# A minibinder against a tyrosine recombinase domain

The target was a Tyr recombinase domain-containing protein from Bacteroidota.

Target sequence: MRQRIIRCNPFEHARYEEKEKKIRFLQKSDVAKLMSMTMNDREAEQARLIFIFSCFTGLAIADMETLQYGHIQTTADGRKYIRKERQKTKVEFIVPLHQIAEAIILHCREEQDENEEQQMLKEKGEPLIFPRECSRNVIDSRLSIVGRACGIKERLSFHMARHTFGTMTLNAGIPIESIAKMMGHASISST

The site spanned a group of strands, the loop following them and several neighboring helices. The starting binder had 65 residues and two helices.

Starting sequence: MVIDPDGLTAESRQMLVQLSEAQENMSGGDPAVSAFAARFMDHIRARARERRRRHRSLFGRFFRR

This is the structural model for those sequences.
């Protein structure tokens, strides 16, 4: 049997304690602004895509930095999903692959296909979808530039992307307990 | 415990189906989502076609699409 989000039931209690009105998330219209823009600067464009990816998958930046193509799996009936252990909690999460997230993955693969050495060396070890090319501080700085370029009034952070995912998914009718269970939010539950 | 051939429990598979359908409803019919996906897919397909043309034949330069 595989362990998932069944470590304990503190999700319900942590939900009450962590629901501060200071939790920030983007409106659907702001997500649309991000999706409609393209940045000329390479690092800013990557920050934009990683942020959008997190909005549609709920993965934290640490989990996106270690995400491999092998973590993209397919059910017997053809549905694609992400299956990976969270870096911070070791709890496995399973997230369906939204068409936006899939489009971003395909884009990354096309950008990487012309690197034949990388493909040969990493074929068995599965390359990273978002290989780290700069420090986390640089990525955060570029994300701030993206937000201003898109006319978004709030300063963007990668924490906002996960909260935006949760809000959009909740608004689509999924109970917050199911969202937390699916995403391996044991660290949120324990706080 | 029963694990299906894809390594998922029945509970996990049911949860994936529910979430997939909710995500489609969340962004289904949203023009921004459709435009984003279409733009990336068109760009990706164009790059793949150009790469295949260069790889396949030098004489293909004269036939060009």

All structures and outcomes here came from model predictions, not experiments. Each design was built on and compared with the best so far, called the template. Below, three-letter residue names belong to the target unless marked as the binder's.

The starting binder's N-terminal loop and first helix lay across Tyr81, Ile94, Pro96 and Met182. Its second helix covered Met35 and Ile100 and ran on toward Glu110.

## The first helix near Lys181

The first design changed serine 12 to glutamine, methionine 15 to arginine and histidine 55 to arginine. The serine had grazed Ile94, the methionine had rested on Lys181 and Met182, and the histidine had no lasting contact. In the computational screen, the set was predicted to strengthen binding, and it became the template. Glutamine packed on Ile94, arginine 15 added Ser178 to its neighbors, and arginine 55 stayed free. Added packing may have outweighed the like charge beside Lys181, though no substitution was tested alone.

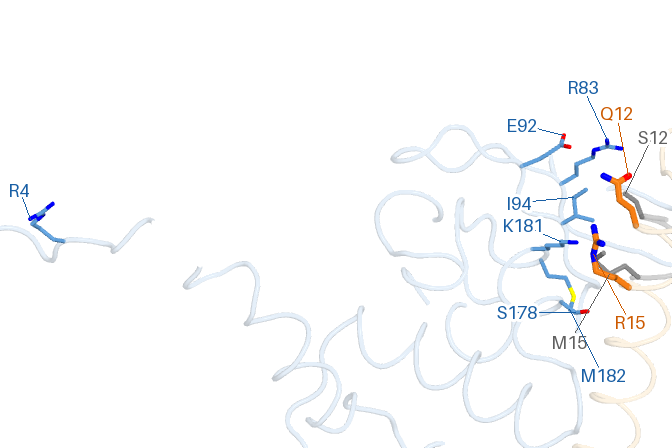
Methionine 15 to arginine and serine 12 to glutamine near Lys181, Met182 and Ile94, with old side chains gray, new ones orange and target residues blue. Here and below, any dashes link polar atoms that lie close in one sampled model; the description keeps to bonds found in a majority of the models.

Next came arginine 15 to glutamate, leucine 16 to tyrosine and valine 33 to isoleucine. The arginine had touched Ser178, Lys181 and Met182; the leucine, Tyr81 and Ile94 through Pro96; the valine, Gln99 and Ile100. Affinity was estimated to be close to that of the template, which was kept. Glutamate formed a salt bridge with Lys181, tyrosine met Thr75, Tyr81 and Pro96, and isoleucine met Phe56 and Ile100. Packing lost at Met182 and Ile94 may have offset the better charge pairing.

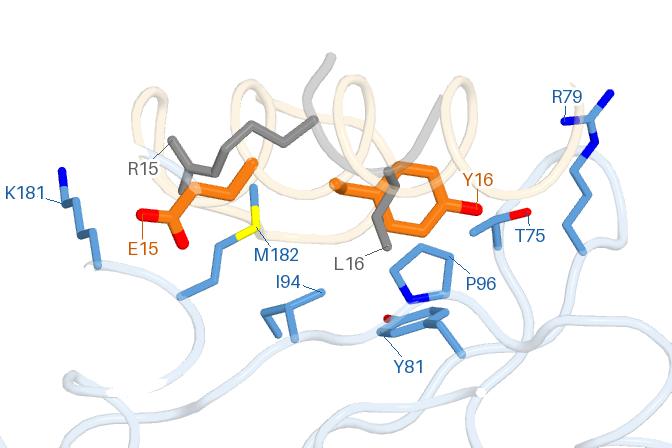
Leucine 16 to tyrosine and arginine 15 to glutamate, with Tyr81, Pro96 and Lys181.

## The second helix and the target's helical face

Valine 17 to isoleucine was paired with arginine 47 to methionine. The valine had brushed Arg79, and the arginine had formed a salt bridge with Glu111. Once these were made, the modelled interaction was preserved, and the template stayed. Isoleucine still only brushed Arg79, and methionine grazed His107. The salt bridge seemed dispensable, as exposed ion pairs often are.

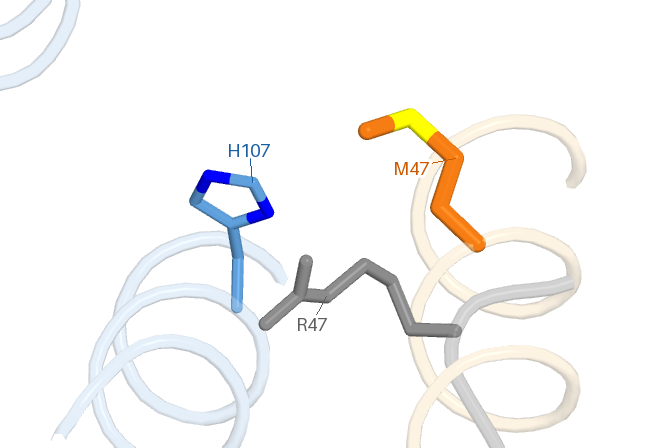
Arginine 47 to methionine beside His107, with the old binder laid onto the new pose.

Another design changed leucine 8 to histidine and phenylalanine 36 to tyrosine. The leucine had packed on Tyr81 and Ile94, the phenylalanine on Met35, Ile100 and Ile104. With these substitutions, recognition was expected to deteriorate, and they were dropped. In a shifted pose, histidine hydrogen-bonded to Tyr81 but left Ile94, while tyrosine rested only on Ala32. Either added polar group may have suited its greasy surroundings poorly.

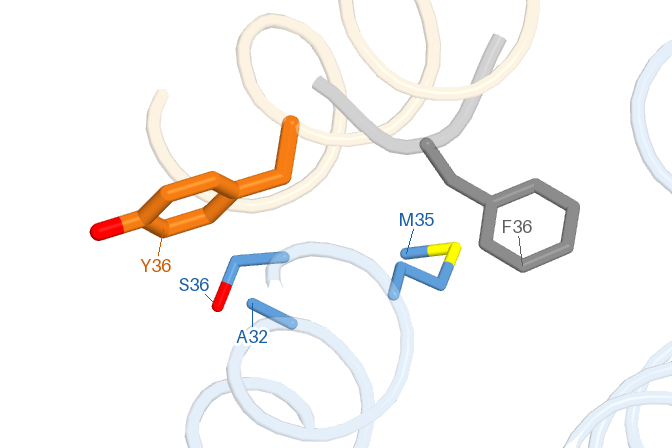
Phenylalanine 36 to tyrosine near Ala32 and Met35, with the old binder laid onto the new pose.

Phenylalanine 36 to leucine was then combined with arginine 54 to aspartate. The ring had the same three hydrophobic partners, and the arginine had no steady one. In simulations of the complex, this variant was predicted to bind as favorably as the template, which was retained. Leucine touched only Ala32, and aspartate stayed free. The pose moved, bringing the binder's Phe40 onto Met35, Ile52 and Ile100, which perhaps compensated for the missing ring.

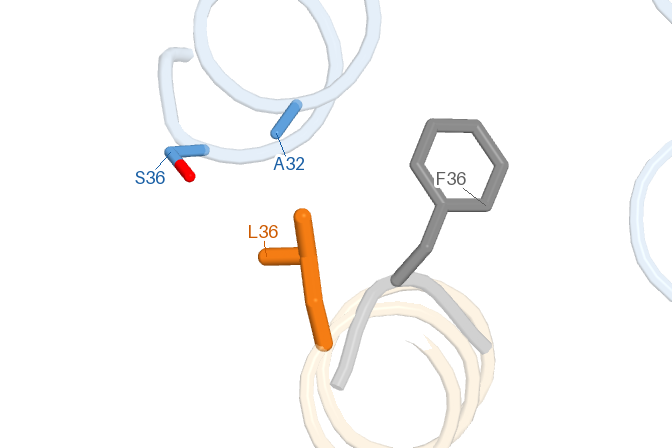
Phenylalanine 36 to leucine near Ala32 and Ser36, with the old binder laid onto the new pose.

Serine 27 to asparagine accompanied phenylalanine 40 to proline. The serine had hydrogen-bonded to His98, and the phenylalanine had lain on Leu49, Ala103, Ile104 and His107. The pair had a neutral influence on predicted binding and was not kept. Asparagine maintained the hydrogen bond, but proline made no stable contact. The contacts did not explain why trading a well-packed ring for a helix breaker was tolerated.

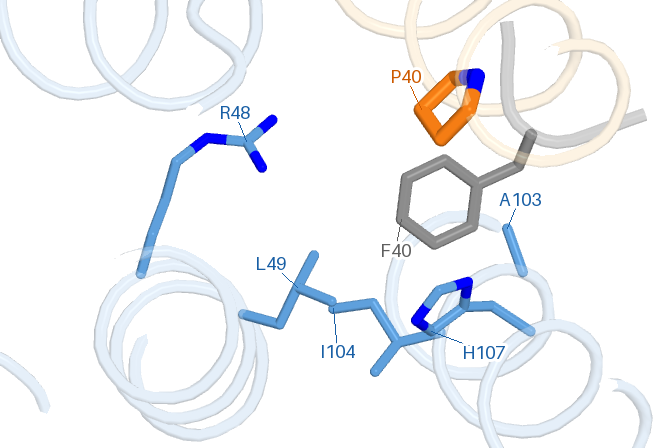
Phenylalanine 40 to proline, with Leu49, Ala103, Ile104 and His107.

The following design carried methionine 26 to isoleucine and valine 33 to phenylalanine. The methionine had rested on Met168, the valine on Gln99 and Ile100. The screen predicted much stronger binding, and this became the template. Isoleucine kept Met168, and its backbone hydrogen-bonded to Lys28. Phenylalanine settled among Lys28, Val31, Met35 and Phe56, while the shifted pose brought the binder's Ala37 and Phe40 onto Met35. The ring plausibly filled a hydrophobic patch that valine and isoleucine could not span, although the gain belonged to the pair.

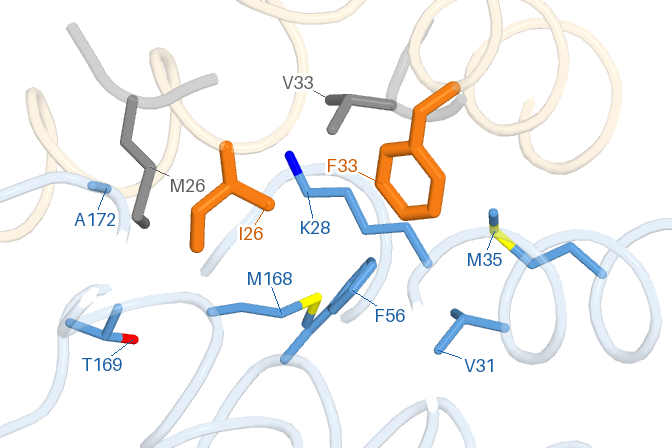
Valine 33 to phenylalanine and methionine 26 to isoleucine near Lys28, Met35, Phe56 and Met168, with the old binder laid onto the new pose.

## The strands, Pro96 and the acidic edge

Aspartate 6 to tyrosine, valine 17 to glutamate and isoleucine 44 to lysine came together. The aspartate had touched Thr75 and hydrogen-bonded to the Ala76 backbone, the valine had skimmed Arg79, and the isoleucine had packed on Ala103 and His107. Affinity was estimated to be far lower than the template's, and the design was discarded. Tyrosine only grazed Arg83, and lysine only grazed Leu106 and Glu110. The pose shifted, pulling the binder's Ala37 and Phe40 off Met35. Glutamate gained a salt bridge with Arg79, apparently too little to repay losses at both ends of the site.

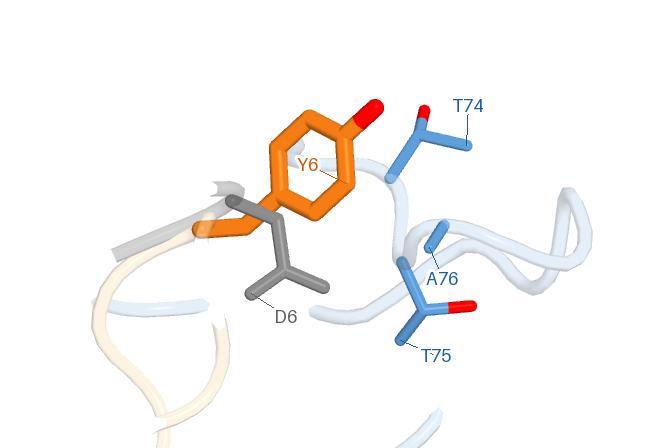
Aspartate 6 to tyrosine beside Thr74, Thr75 and Ala76.

Leucine 19 to glutamate was tried with asparagine 25 to leucine. The original leucine had sat against Pro96, Ile174 and Met182, while the asparagine had just reached Ala172. Once both were made, the computed interaction was severely undermined, so the template stood. Glutamate kept Pro96 and Met182, and the new leucine brushed Lys28 and Ala172. The pose moved, and the binder's Leu16 left Ile94 and Val95. The cost of burying a charge among nonpolar residues was a likely cause.

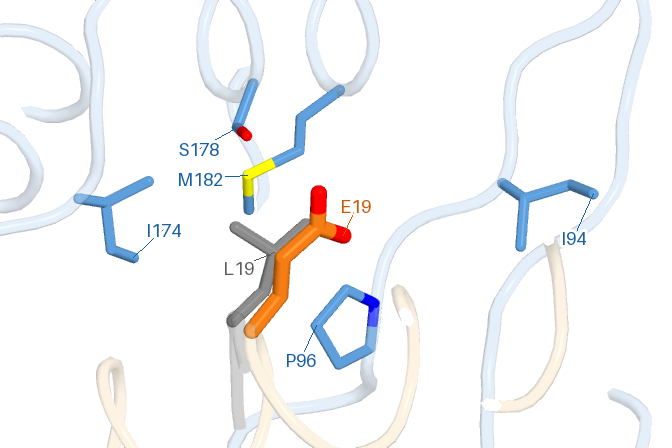
Leucine 19 to glutamate among Pro96, Ile174 and Met182.

Arginine 51 to alanine and arginine 55 to valine followed. In this template, the former had salt bridges with Glu111 and Glu114, and the latter with Glu110. Recognition was expected to continue essentially unaltered, and both arginines stayed. Alanine scarcely reached Glu111, and valine had no lasting partner. These ion pairs probably added little because water competes well for exposed charges.

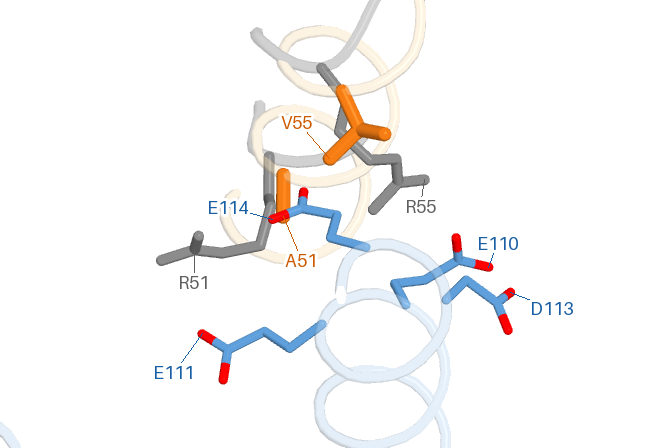
Arginine 51 to alanine and arginine 55 to valine opposite Glu110, Glu111 and Glu114.

The next design changed leucine 8 to phenylalanine and leucine 16 to phenylalanine. Both leucines had packed on Tyr81 and Ile94, the second also on Val95 and Pro96. In simulations, the variant was predicted to bind more favorably than the template, which it replaced. Phenylalanine 8 kept both partners, while phenylalanine 16 spread over Thr75, Arg79, Tyr81, Ile94 and Pro96. Broad nonpolar rings seemed to suit the strand surface. Unlike the earlier tyrosine at 16, this ring retained Ile94.

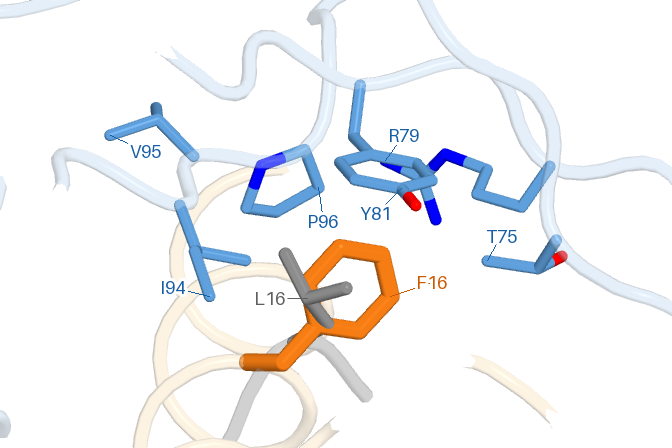
Leucine 16 to phenylalanine against Thr75, Arg79, Tyr81, Ile94 and Pro96.

Phenylalanine 8 to aspartate was combined with glutamine 23 to histidine and alanine 37 to leucine. The ring had covered Tyr81 and Ile94, and the alanine had touched Met35 and Ile100. The glutamine had hydrogen-bonded to Arg79 and the Pro96 backbone beside His98. The set disfavored binding in the prediction and was set aside. Histidine lost Arg79 but reached Phe56 and Phe165, and leucine added Phe56. Aspartate found no steady partner, and the binder's Asp6 lost its hold as well. Disruption of the N-terminal loop's contacts was a plausible explanation.

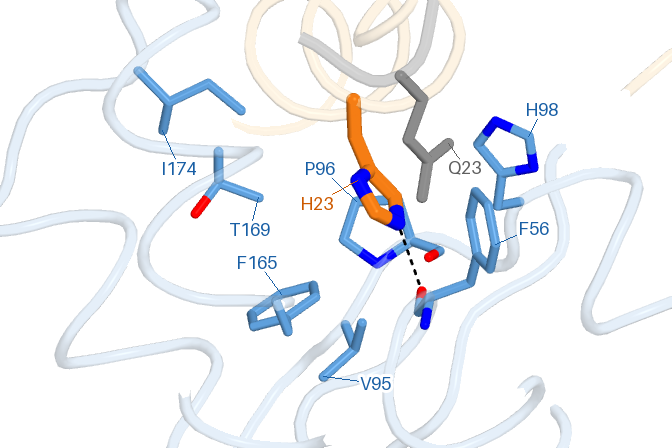
Glutamine 23 to histidine near Phe56, Pro96, His98 and Phe165.

## Around Ala76, His98 and Ile100

Aspartate 6 to glutamine came with methionine 41 to glutamine. The aspartate had held Thr75, the Ala76 backbone and, through its own backbone, Arg83; the methionine had lain on Gln99 and Ile100. The screen predicted weaker binding, and the template was kept. Glutamine 41 retained its neighbors and added hydrogen bonds to Gln99. Glutamine 6 gained Tyr81 but, like tyrosine before it, lost the Ala76 hydrogen bond. That loss, or polarity beside Ile100, may have been responsible.

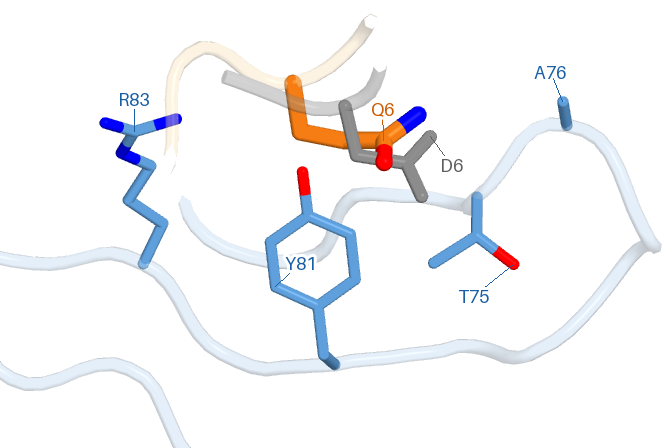
Aspartate 6 to glutamine, with Thr75, Ala76, Tyr81 and Arg83.

Serine 27 to threonine was paired with methionine 41 to valine. The serine had hydrogen-bonded to His98, and the methionine had packed on Gln99 and Ile100. Affinity was estimated to be higher than the template's, and both substitutions were carried forward. Threonine only brushed His98, valine kept the same partners, and the binder's Phe33 added Ala32. A compact side chain may have let the helix seat better, but the contacts offered no clear explanation.

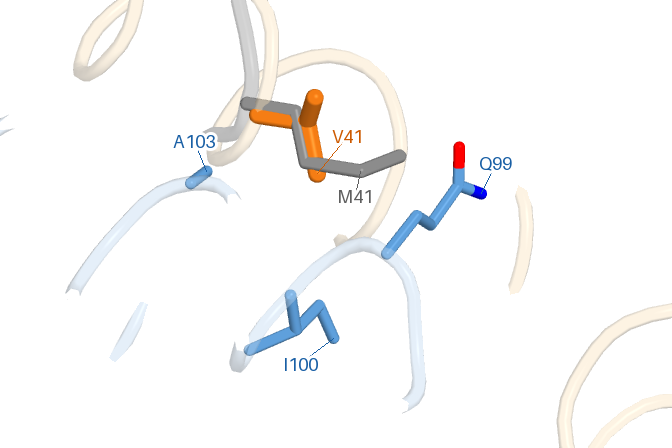
Methionine 41 to valine beside Gln99, Ile100 and Ala103.

Leucine 19 to glutamine, asparagine 25 to arginine and isoleucine 44 to leucine were made together. The leucine had touched Val95, Pro96, Phe165 and Met182, the asparagine had hydrogen-bonded to the Ala172 backbone, and the isoleucine had met Ala103 and His107. The modelled interaction was preserved, and the template remained. Glutamine lost only Val95, arginine kept the hydrogen bond, and leucine 44 added Leu49 and Ile104. Compared with the glutamate design, this suggested that position 19 tolerated polarity better than charge, although the accompanying substitutions differed.

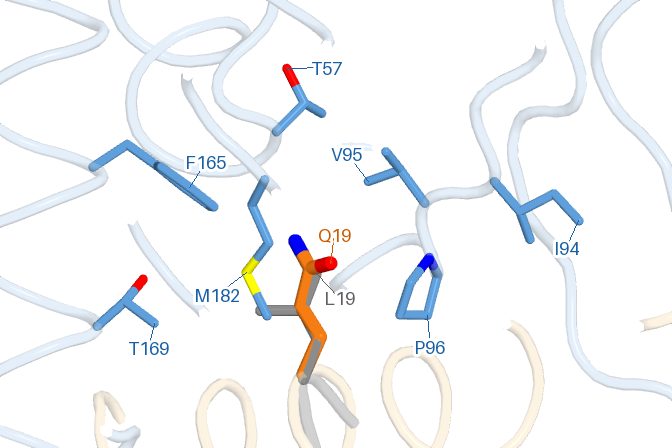
Leucine 19 to glutamine among Val95, Pro96, Phe165 and Met182.

Valine 17 to aspartate joined glutamine 23 to asparagine and asparagine 25 to arginine. The valine had no stable contact, the glutamine had linked Arg79 and Pro96, and the asparagine had held Ala172. Recognition was expected to continue about as before, leaving the template in place. Aspartate stayed free, and arginine again held Ala172. The shorter asparagine 23 lost both links but hydrogen-bonded to His98 through its backbone, perhaps an even exchange.

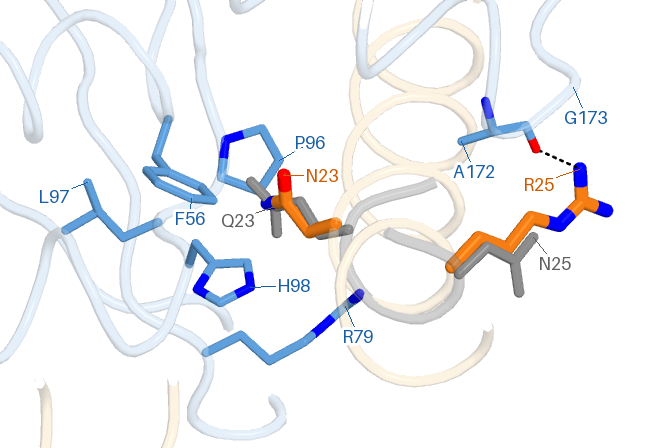
Glutamine 23 to asparagine and asparagine 25 to arginine, with Arg79, Pro96, His98 and Ala172.

## The complex as a whole

The best design was the template that introduced threonine 27 and valine 41. It also carried the binder's Phe8, Gln12, Arg15, Phe16, Ile26, Phe33 and Arg55. It was predicted to bind far better than the start, with a confidently modelled interface.

Final sequence: MVIDPDGFTAEQRQRFVQLSEAQENITGGDPAFSAFAARFVDHIRARARERRRRRRSLFGRFFRR

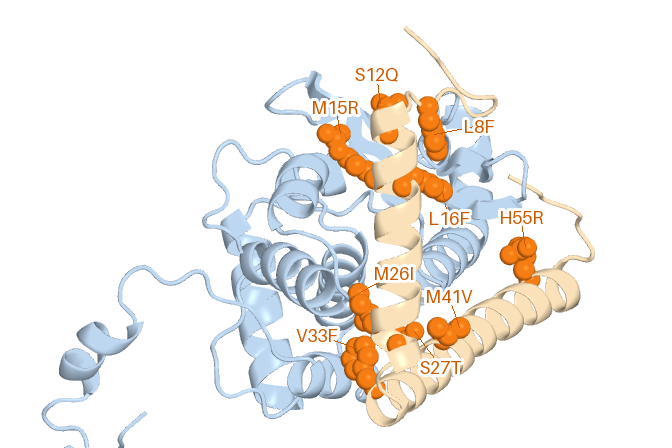
The final complex, with the target pale blue, the binder pale orange and side chains that differ from the start as orange spheres.

The predictions favored nonpolar coverage of two surfaces, although substitutions were always tested in groups. On the strands, they favored phenylalanines at binder positions 8 and 16 over Tyr81 and Ile94, with an uncharged residue at 19 beside Pro96 and Met182. On the helical face, they favored phenylalanine 33 against Val31, Met35 and Phe56, supported by isoleucine 26 on Met168, compact valine 41 on Ile100 and an aliphatic residue at 44. Phenylalanine 40 packed broadly there, but was dispensable in an earlier pose.

Among polar contacts, the hydrogen bond from the binder's Asp6 to the Ala76 backbone appeared most worth keeping, whereas salt bridges to Glu110, Glu111 and Glu114 seemed optional. The predictions argued against polar residues at binder position 8, charge at 19 or 44, and giving up hydrophobic packing for a new surface salt bridge.